A histidine on a β-strand, beside a hydrophobic patch of leucine and isoleucine, is the most distinctive residue of this site on a DUF2945 domain-containing protein from Nocardia. The binder is an antibody Fv, numbered sequentially along each chain. All structures and binding effects here are computed, not measured in a lab.

Target: MFDKLAVGDSVAWWADSHGRGVEAHDPKAVLRSGRVVSVHHHPTEPNRVVACLVECRAPAAGVYIATIRPDQGHQPTVLTRADDH

Starting Fv: VH: QVQLVQSGAEVKKPGASVKVSCKASGYTDDIYTISWVRQAPGQGIEWMGWIIHDIGRTNYAQKVQGRVTMTTDRSTSTAYMDLRSLRSDDTAVYYCARAPLDGGDYVPYRGGMEVWGQGTTVTVSS VL: DVVMTQSPLSLPVTLGQPASISCRSSQSLLDSNGDTYLNWFQQRPGQSPRRLIYKVSNRASGVPDRFSGSGSGTDFTLKISRVEAEDVGFYYCMQNLQPPFTFGGGTKVEIK

The predicted pose of the binder on its target:
């Protein structure tokens, strides 16, 4: 899931009000989405993604950067691949 | 434990530029922000801007916009602040500070300024 | 810009006695995520600043429990329950809800 993310992908995930990853049916869950702007791999495990920065847009707040991490329970779904025709 | 070590003191004339370095050691997480602040003699603390280390995205305070460039070198874990067209009111101690990605925040710059460099004194005099 | 106003500017204290520093922001520091982005920093004489408190009331690692933060919205307080000699220096509040990040003017704590 994380290991398939690439820069430019559009992704969505569920998080609570503190930004922790939660399941979609969690009463506290809020859907977040954005475009991947960086992908960080474990320094000795090149296929293991440890974090991504995601550029997000909100109507009131404008553009901002969120961090998604497997160790914080984020489970991103790819909506659109950067490289799809 | 992370330590931030800054470059040494500088004496400059008005119109010159200065480039201050900030090297991180001890911690290997490369997803963080480096903020730069300054403190004029006998004065409070003024924020100058931040840079997201891994993507190089910056946000500069309006007062220094156009005169400042912040960069990073990921291979050496070093951040740089370059301030141009120096004026006497730029005389200050310049600090770098690291905002870690902890506390459950998903926005890297909202981790605060937990770790501070020792400061770099820049004196601008004619 | 969010204006941060501290009081008092100077706070002479007696060793072993409590101290209290006030910080007021020109607008709420509460984010829609439920967190409030107010920090306190200590700057001992001749040293760089050190974070004491983040998100109003959370002590940073290694900070003694005699330091506590409280408040909400626009009004915040740093308390030192029993002042020790090592607590001399300047204290600053700071908001990091939105750029430009802004500091209070500082409070000098000194032993009388």
């Amino acid at each position: 899931m994380f290991d398939k993310l690439a820069v430019g992908d559009s992704v969505a995930w569920w998080a609570d009000s503190h930004g922790r990853g939660v399941e979609a049916h969690d009463p506290k869950a809020v859907l977040r989405s954005g475009r991947v702007v960086s992908v960080h791999h474990h320094p000795t495990e090149p296929n293991r993604v440890v974090a991504c920065l995601v550029e997000c847009r909100a109507p009131a707040a404008g553009v901002y950067i969120a961090t998604i991490r497997p160790d914080q329970g984020h489970q991103p779904t790819v909506l659109t691949r950067a490289d799809d025709h | 434990q992370v330590q931030l070590v800054q470059s040494g003191a500088e004496v400059k004339k008005p119109g010159a530029s200065v480039k201050v370095s900030c090297k991180a050691s001890g911690y290997t997480d490369d997803i963080y922000t480096i903020s730069w602040v300054r403190q004029a003699p006998g004065q409070g603390i003024e924020w100058m801007g931040w840079i997201i280390h891994d993507i190089g995205r910056t946000n500069y305070a309006q007062k220094v916009q156009g005169r400042v460039t912040m960069t990073t070198d990921r291979s050496t874990s070093t951040a740089y602040m370059d301030l141009r067209s120096l004026r006497s009111d730029d005389t200050a101690v310049y600090y770098c500070a690291r905002a870690p990605l902890d506390g459950g925040d998903y926005v890297p710059y909202r981790g605060g300024m937990e770790v501070w460099g020792q400061g770099t004194t820049v004196t601008v005099s004619s | 810009d969010v204006v941060m106003t501290q009081s008092p500017l100077s706070l002479p204290v007696t060793l072993g006695q409590p101290a209290s520093i006030s910080c007021r922001s020109s607008q709420s520091l509460l984010d829609s995520n439920g967190d409030t982005y107010l920090n306190w920093f200590q700057q001992r004489p001749g040293q760089s600043p050190r974070r004491l408190i983040y998100k109003v009331s959370n002590r940073a690692s290694g900070v003694p429990d005699r330091f506590s933060g409280s408040g909400s919205g626009t009004d915040f307080t740093l308390k030192i329950s029993r002042v020790e000699a090592e607590d001399v220096g300047f204290y600053y509040c700071m908001q990091n809800l939105q750029p430009p990040f802004t500091f209070g003017g500082g409070t000098k704590v000194e032993i009388k």

Each step edits the baseline, the best design so far.

## Step 1: An H3 alanine

Heavy-chain A99→G trims a residue with no steady target contact. The variant is predicted to bring no gain and no loss, so the baseline stays. Glycine makes no contact either, which suggests the methyl group matters little.

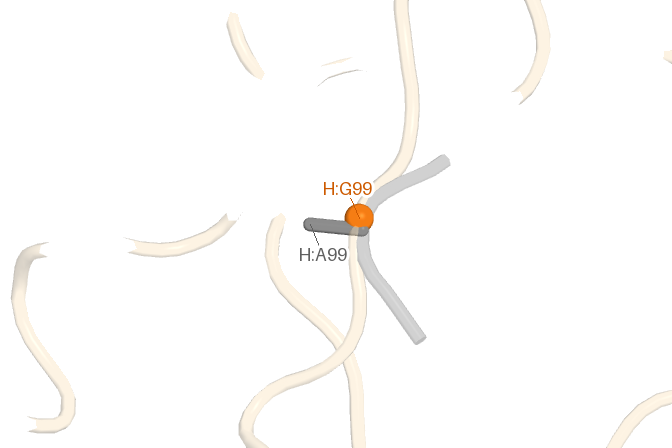
Heavy-chain A99→G, with old side chains gray, new ones orange and target residues blue, though none is close enough to draw here. Dashes in these pictures mark polar contacts in a single prediction; only those that persist from model to model count as bonds in the text.

## Step 2: Smaller side chains

Heavy-chain D54→S + L101→A replaces an aspartate hydrogen-bonded to target S38 and H40, and a leucine grazing target T67 and R69. Put simply, the pair is predicted to leave the binder sticking about as before, and is not adopted. Serine only brushes S38, H40 and L53, so the aspartate's hydrogen bonds look dispensable.

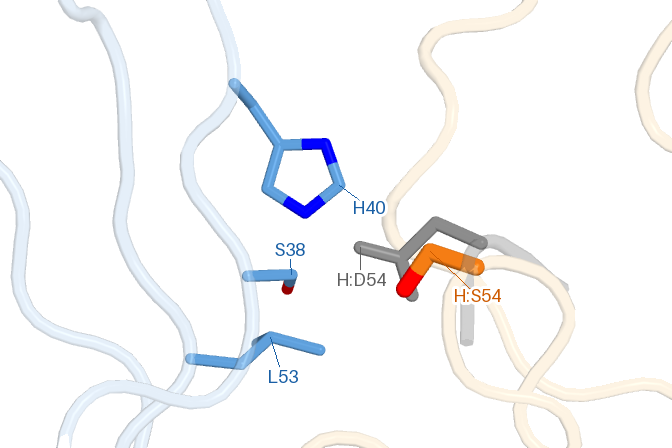
Heavy-chain D54→S beside target S38, H40 and L53.

## Step 3: The H2 arginine

Heavy-chain R57→G removes a salt bridge to target E55. The edit compromises predicted affinity and is dropped. The model no longer places the antibody reliably, probably because glycine offers the glutamate no countercharge.

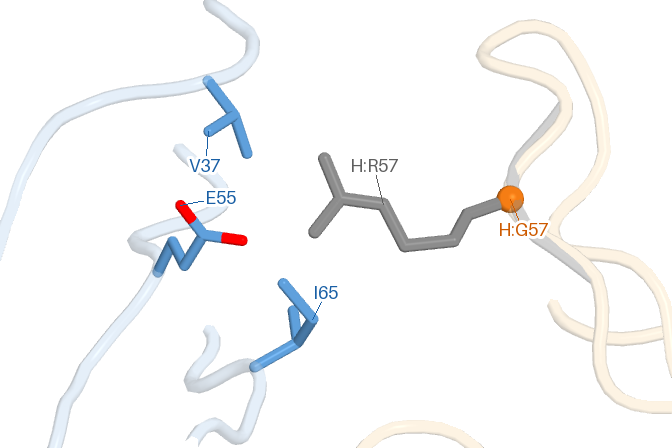
Heavy-chain R57→G overlaid on the baseline pose, near target V37, E55 and I65.

## Step 4: Leucine in both chains

In heavy-chain P108→L + light-chain N33→L, the proline rests against target I65 and the asparagine makes a backbone hydrogen bond with target S17. The predicted effect is weaker binding, so the baseline holds. No dependable binding geometry emerges, and either edit could be responsible.

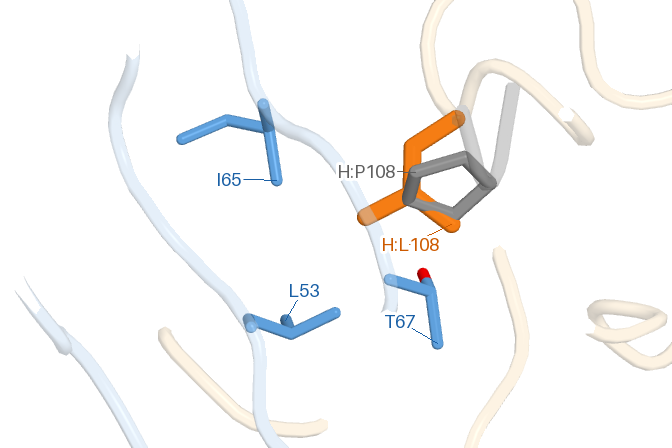
Heavy-chain P108→L overlaid on the baseline pose, near target L53, I65 and T67.

## Step 5: The H3 proline alone

Heavy-chain P108→M changes only that proline against target I65. This variant is a drop, predicted to bind worse, and its placement is uncertain. Methionine is hydrophobic too, so proline's compact ring or its restraint on the loop is probably what counts.

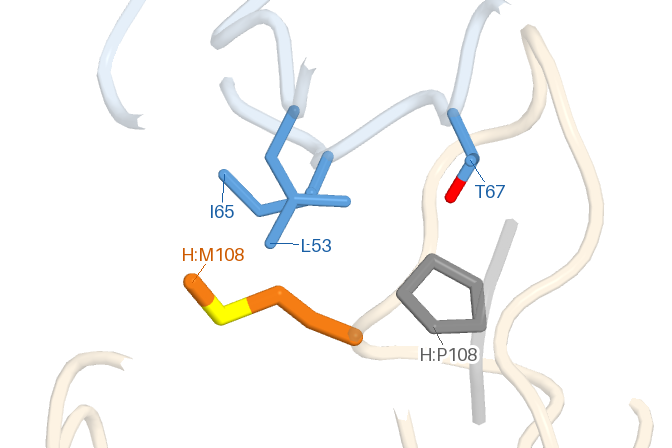
Heavy-chain P108→M overlaid on the baseline pose, near target L53, I65 and T67.

## Step 6: An H1 aspartate

Heavy-chain D29→M replaces a residue without a steady target contact. Put simply, the binder is expected to stick less tightly, and the edit is discarded. The modelled complex becomes unreliable, which the old contacts don't explain.

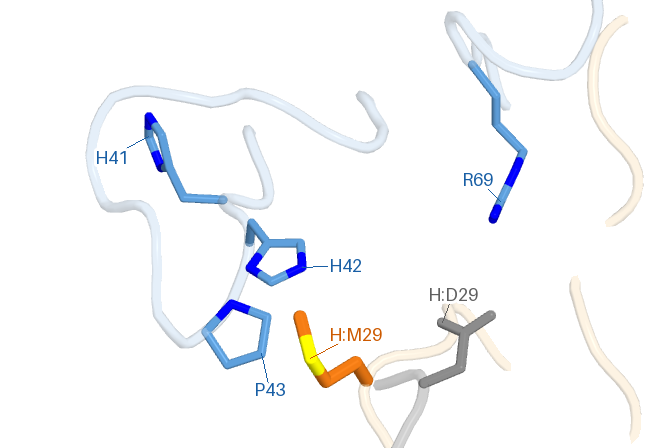
Heavy-chain D29→M overlaid on the baseline pose, near target H41, H42, P43 and R69.

## Step 7: Lysine and valine

Heavy-chain R57→K + light-chain N33→V alters the partners of target E55 and S17, respectively. The pair compromises computed affinity and is set aside. No clear pose survives despite the retained positive charge, but lysine's effect can't be separated from valine's.

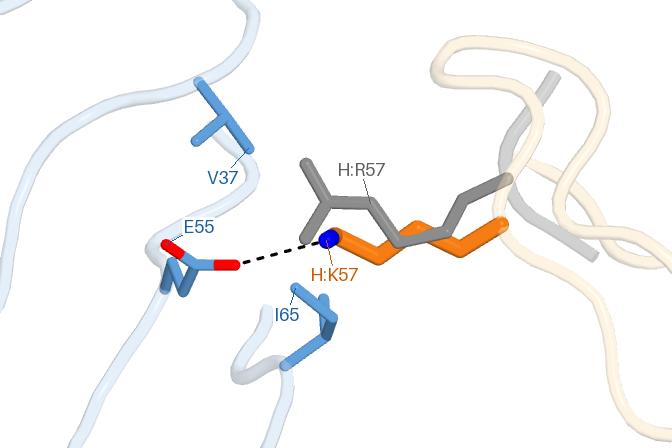
Heavy-chain R57→K near target V37, E55 and I65.

## Step 8: Aromatics in H1 and H3

In heavy-chain I31→F + Y106→V, the isoleucine sits against target H40 and L53. The tyrosine lies against target G19, R32, Y64 and A66, with a backbone hydrogen bond to T67. The expected effect is weaker binding, so neither edit stays. With the pose uncertain, crowding by phenylalanine and loss of the broad tyrosine surface are both plausible causes.

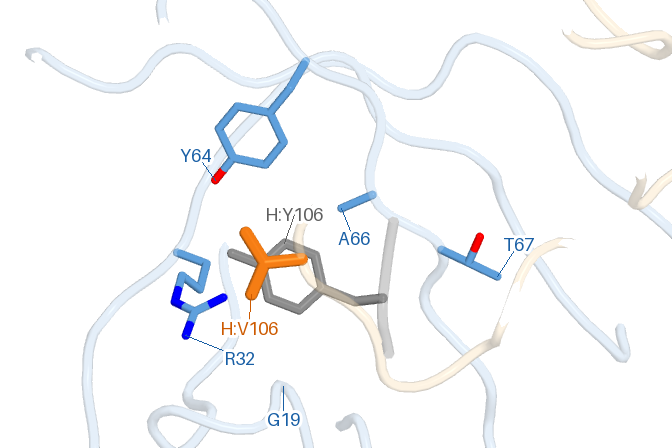
Heavy-chain Y106→V near target G19, R32, Y64, A66 and T67.

## Step 9: Longer side chains

Heavy-chain D54→M + light-chain N33→Q changes residues hydrogen-bonded to target S38 and H40, and to target S17, respectively. The variant is a drop, with poorer predicted binding and no settled pose. Extra length may not fit, though at which position is unclear.

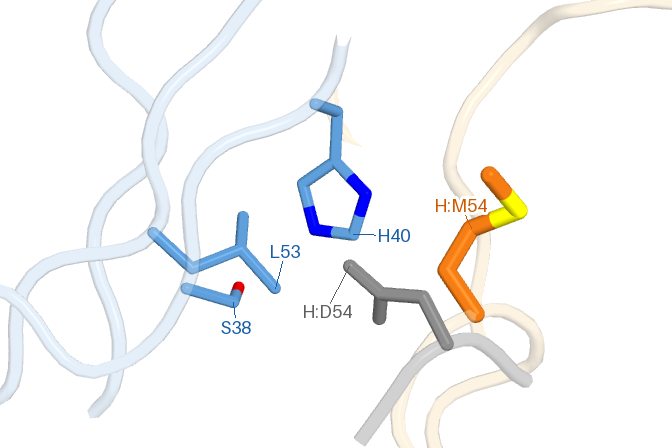
Heavy-chain D54→M near target S38, H40 and L53.

## Step 10: An amide in H1

Heavy-chain I31→N swaps the isoleucine against target H40 and L53 for a similarly sized polar residue. Put simply, the modelled binder sticks less tightly, and the baseline stands. Its docking becomes uncertain, plausibly because an amide gives up water for little return beside leucine.

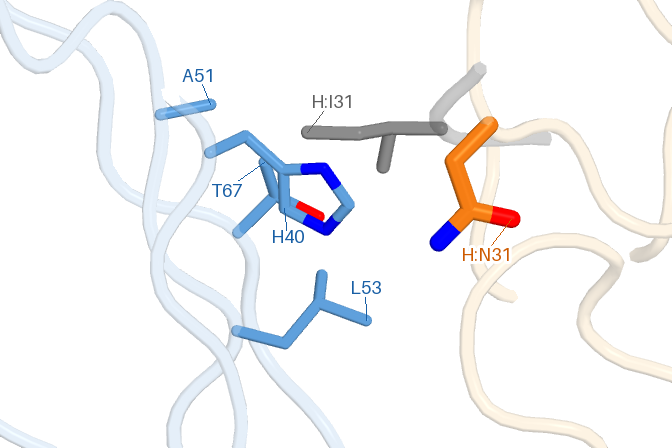
Heavy-chain I31→N overlaid on the baseline pose, near target H40, A51, L53 and T67.

## Step 11: Proline and arginine

Heavy-chain I31→P + D102→R replaces the same isoleucine against target H40 and L53, plus an aspartate with no steady contact. The pair boosts predicted affinity and becomes the baseline.

Proline nestles against target H40, A51 and L53, while arginine just brushes R69 and Q72. Heavy-chain Y27 now meets target P43, heavy-chain D29 makes a backbone hydrogen bond with H40, and heavy-chain D30 forms a salt bridge with R69. Heavy-chain D54 loses its bond to S38. A better-seated H1 loop could explain the gain, but neither edit is isolated.

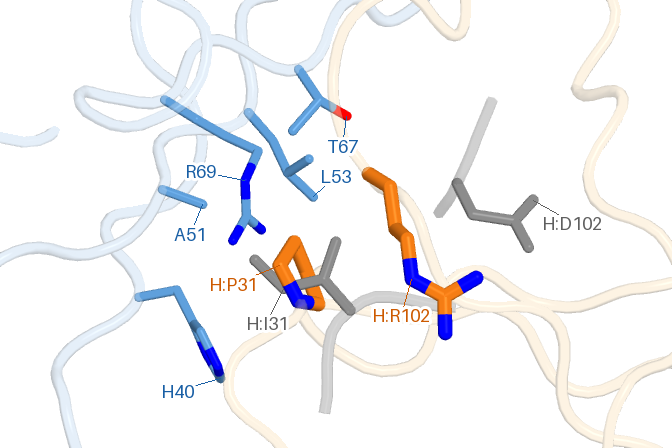
Heavy-chain I31→P + D102→R with target H40, A51, L53, T67 and R69.

## Step 12: Glycine in H1

Heavy-chain D29→G edits the residue now making a backbone hydrogen bond with target H40. The predicted effect is stronger binding, and the edit is carried forward. Glycine lightly touches target H40, H41, P43 and V50, and heavy-chain D54 gains packing against H40. Given methionine's result, this spot may favor minimal bulk or a more flexible backbone.

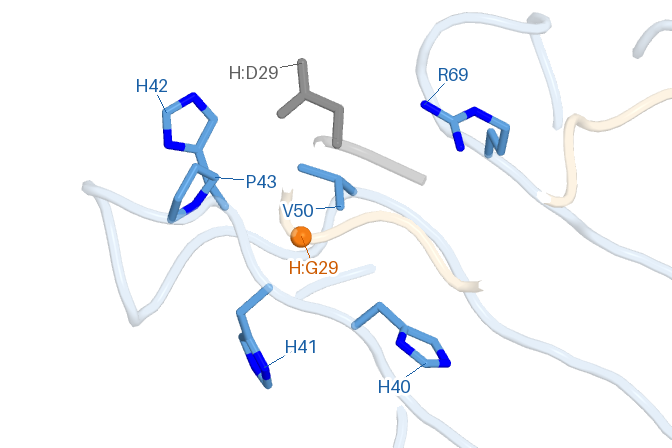
Heavy-chain D29→G near target H40, H41, P43 and V50.

## Step 13: Threonine and aspartate

Heavy-chain D54→T + R102→D changes an aspartate lying against target H40 and an arginine skimming target T67 and R69. The variant is a drop, computed to bind worse. Threonine keeps the H40 contact, and the restored aspartate grazes T67 and Q72. Contacts this similar don't explain the loss.

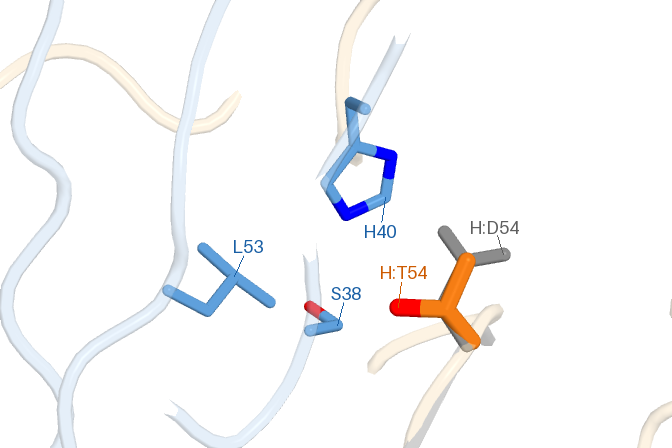
Heavy-chain D54→T near target S38, H40 and L53.

## Step 14: Valine and tyrosine

In heavy-chain I52→V + G104→Y, the isoleucine presses on target I65, while the glycine skims target H18, G19, R20, T67 and H74. Put simply, a looser hold is predicted, so both edits go. Valine loses I65 and only grazes L53, and tyrosine merely brushes H18, R20 and Q72. Lost hydrophobic packing is a plausible cause, though tyrosine may contribute.

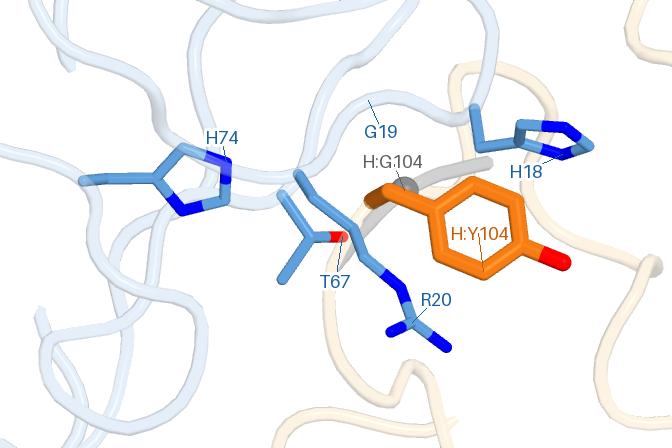
Heavy-chain G104→Y near target H18, G19, R20, T67 and H74.

## Step 15: Small polar residues

Heavy-chain Y27→T + G104→N replaces that lightly touching glycine and a tyrosine that contacts target P43 and hydrogen-bonds to the H41 backbone. The pair spares predicted affinity, leaving the baseline unchanged. Threonine keeps P43 and asparagine grazes H18 and G19, so the tyrosine's hydrogen bond seems optional.

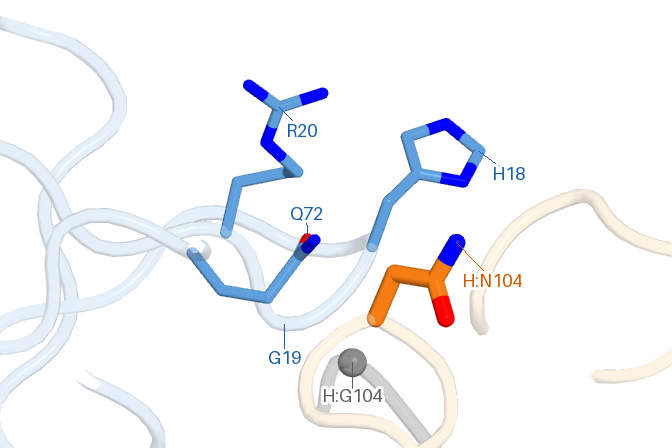
Heavy-chain G104→N near target H18, G19, R20 and Q72.

## Step 16: An H3 valine

Heavy-chain V107→D puts a charge where valine has no steady target contact. The computed effect is stronger binding, making this the new baseline. Aspartate leans against target T67 and hydrogen-bonds to it. Heavy-chain G104 gains a backbone bond to T67, and heavy-chain D105 a salt bridge to target R32. A polar partner for the threonine probably helps seat H3.

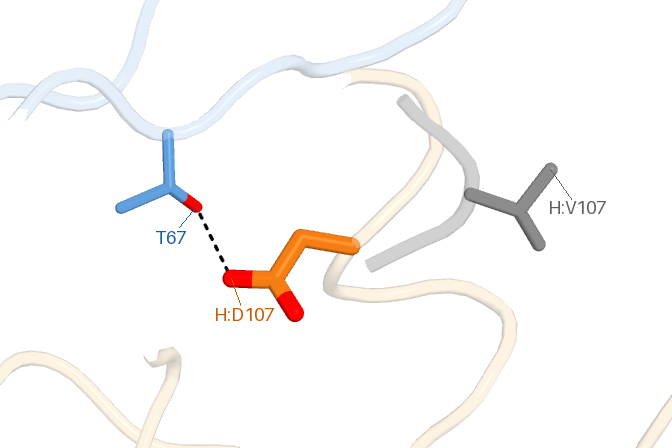
Heavy-chain V107→D beside target T67, with the old binder overlaid on the new pose.

## Step 17: Leucine and glutamate

In heavy-chain Y27→L + G104→E, the tyrosine contacts target P43 and the glycine shares a backbone hydrogen bond with target T67. The variant is a keeper, predicted to bind better.

Neither new residue makes a steady contact, and heavy-chain D105 loses target R32 and Y64. Meanwhile heavy-chain R57 settles against target I65, and heavy-chain R102 against target R69 despite their like charges. The benefit may be indirect, but these contacts don't clearly explain it.

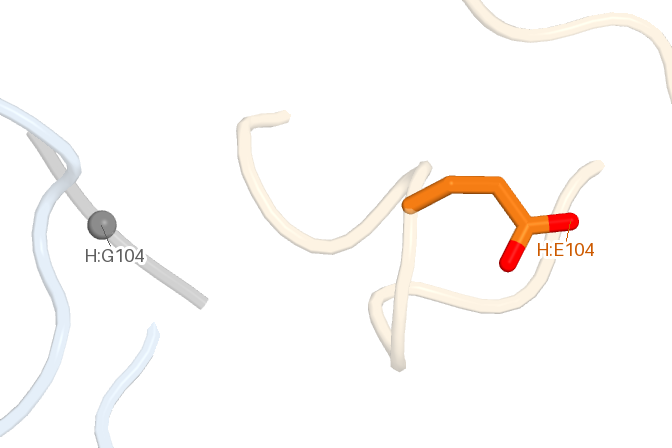
Heavy-chain G104→E, with the old binder overlaid on the new pose and no target residue close enough to draw.

## Step 18: A longer acid

Heavy-chain D30→E lengthens the side chain salt-bridged to target R69. Put simply, the binder is expected to stick less tightly, so aspartate stays. The bridge survives, but heavy-chain R57 loses its packing with target I65, heavy-chain R102 its packing with R69, and heavy-chain Y106 its bond to the H18 backbone. The extra methylene may shift the fit in ways that new hydrogen bonds to H40 and H18 don't repay.

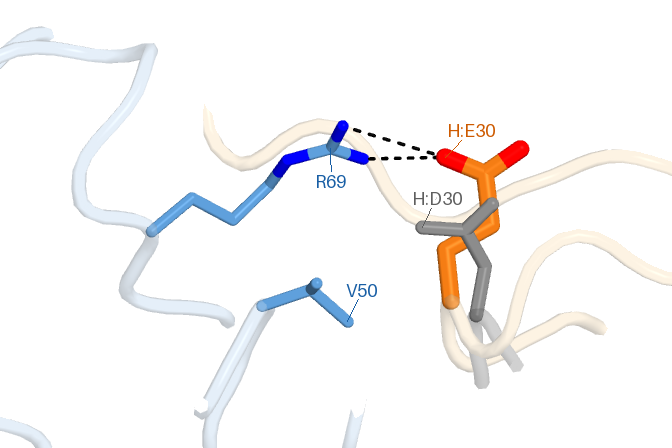
Heavy-chain D30→E near target V50 and R69.

## What the target wants

The best design comes from step 17 and carries heavy-chain Y27→L + D29→G + I31→P + D102→R + G104→E + V107→D. It is predicted to bind far better than the start, with a confidently modelled interface.

Final Fv: VH: QVQLVQSGAEVKKPGASVKVSCKASGLTGDPYTISWVRQAPGQGIEWMGWIIHDIGRTNYAQKVQGRVTMTTDRSTSTAYMDLRSLRSDDTAVYYCARAPLRGEDYDPYRGGMEVWGQGTTVTVSS VL: DVVMTQSPLSLPVTLGQPASISCRSSQSLLDSNGDTYLNWFQQRPGQSPRRLIYKVSNRASGVPDRFSGSGSGTDFTLKISRVEAEDVGFYYCMQNLQPPFTFGGGTKVEIK

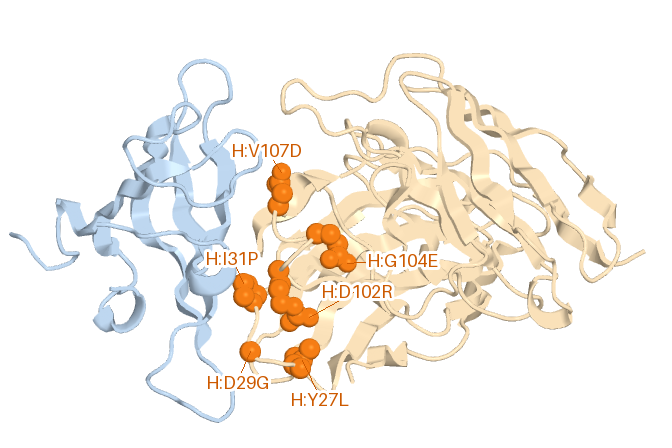
The final complex, target pale blue and binder pale orange, with changed side chains as orange spheres.

The predictions favor nonpolar cover for the target's strands. Heavy-chain P31 meets H40, A51 and L53, heavy-chain L101 also covers L53, and heavy-chain I52, I55, P108 and Y109 surround I65.

Around that core, they favor matched charges: heavy-chain R57 for target E55, and the short acid of heavy-chain D30 for target R69. Heavy-chain Y106 and light-chain N33 and D35 supply hydrogen bonds to the target's S17–G19 loop. Glycine suits heavy-chain 29 and aspartate suits heavy-chain 107, although the latter's T67 contact is not evident in the final model.

The single edits argue against methionine at heavy-chain 29 or 108, asparagine at 31, glycine at 57 and glutamate at 30. Treat light-chain N33 cautiously too: every replacement is predicted to bind worse, but each comes paired with another edit.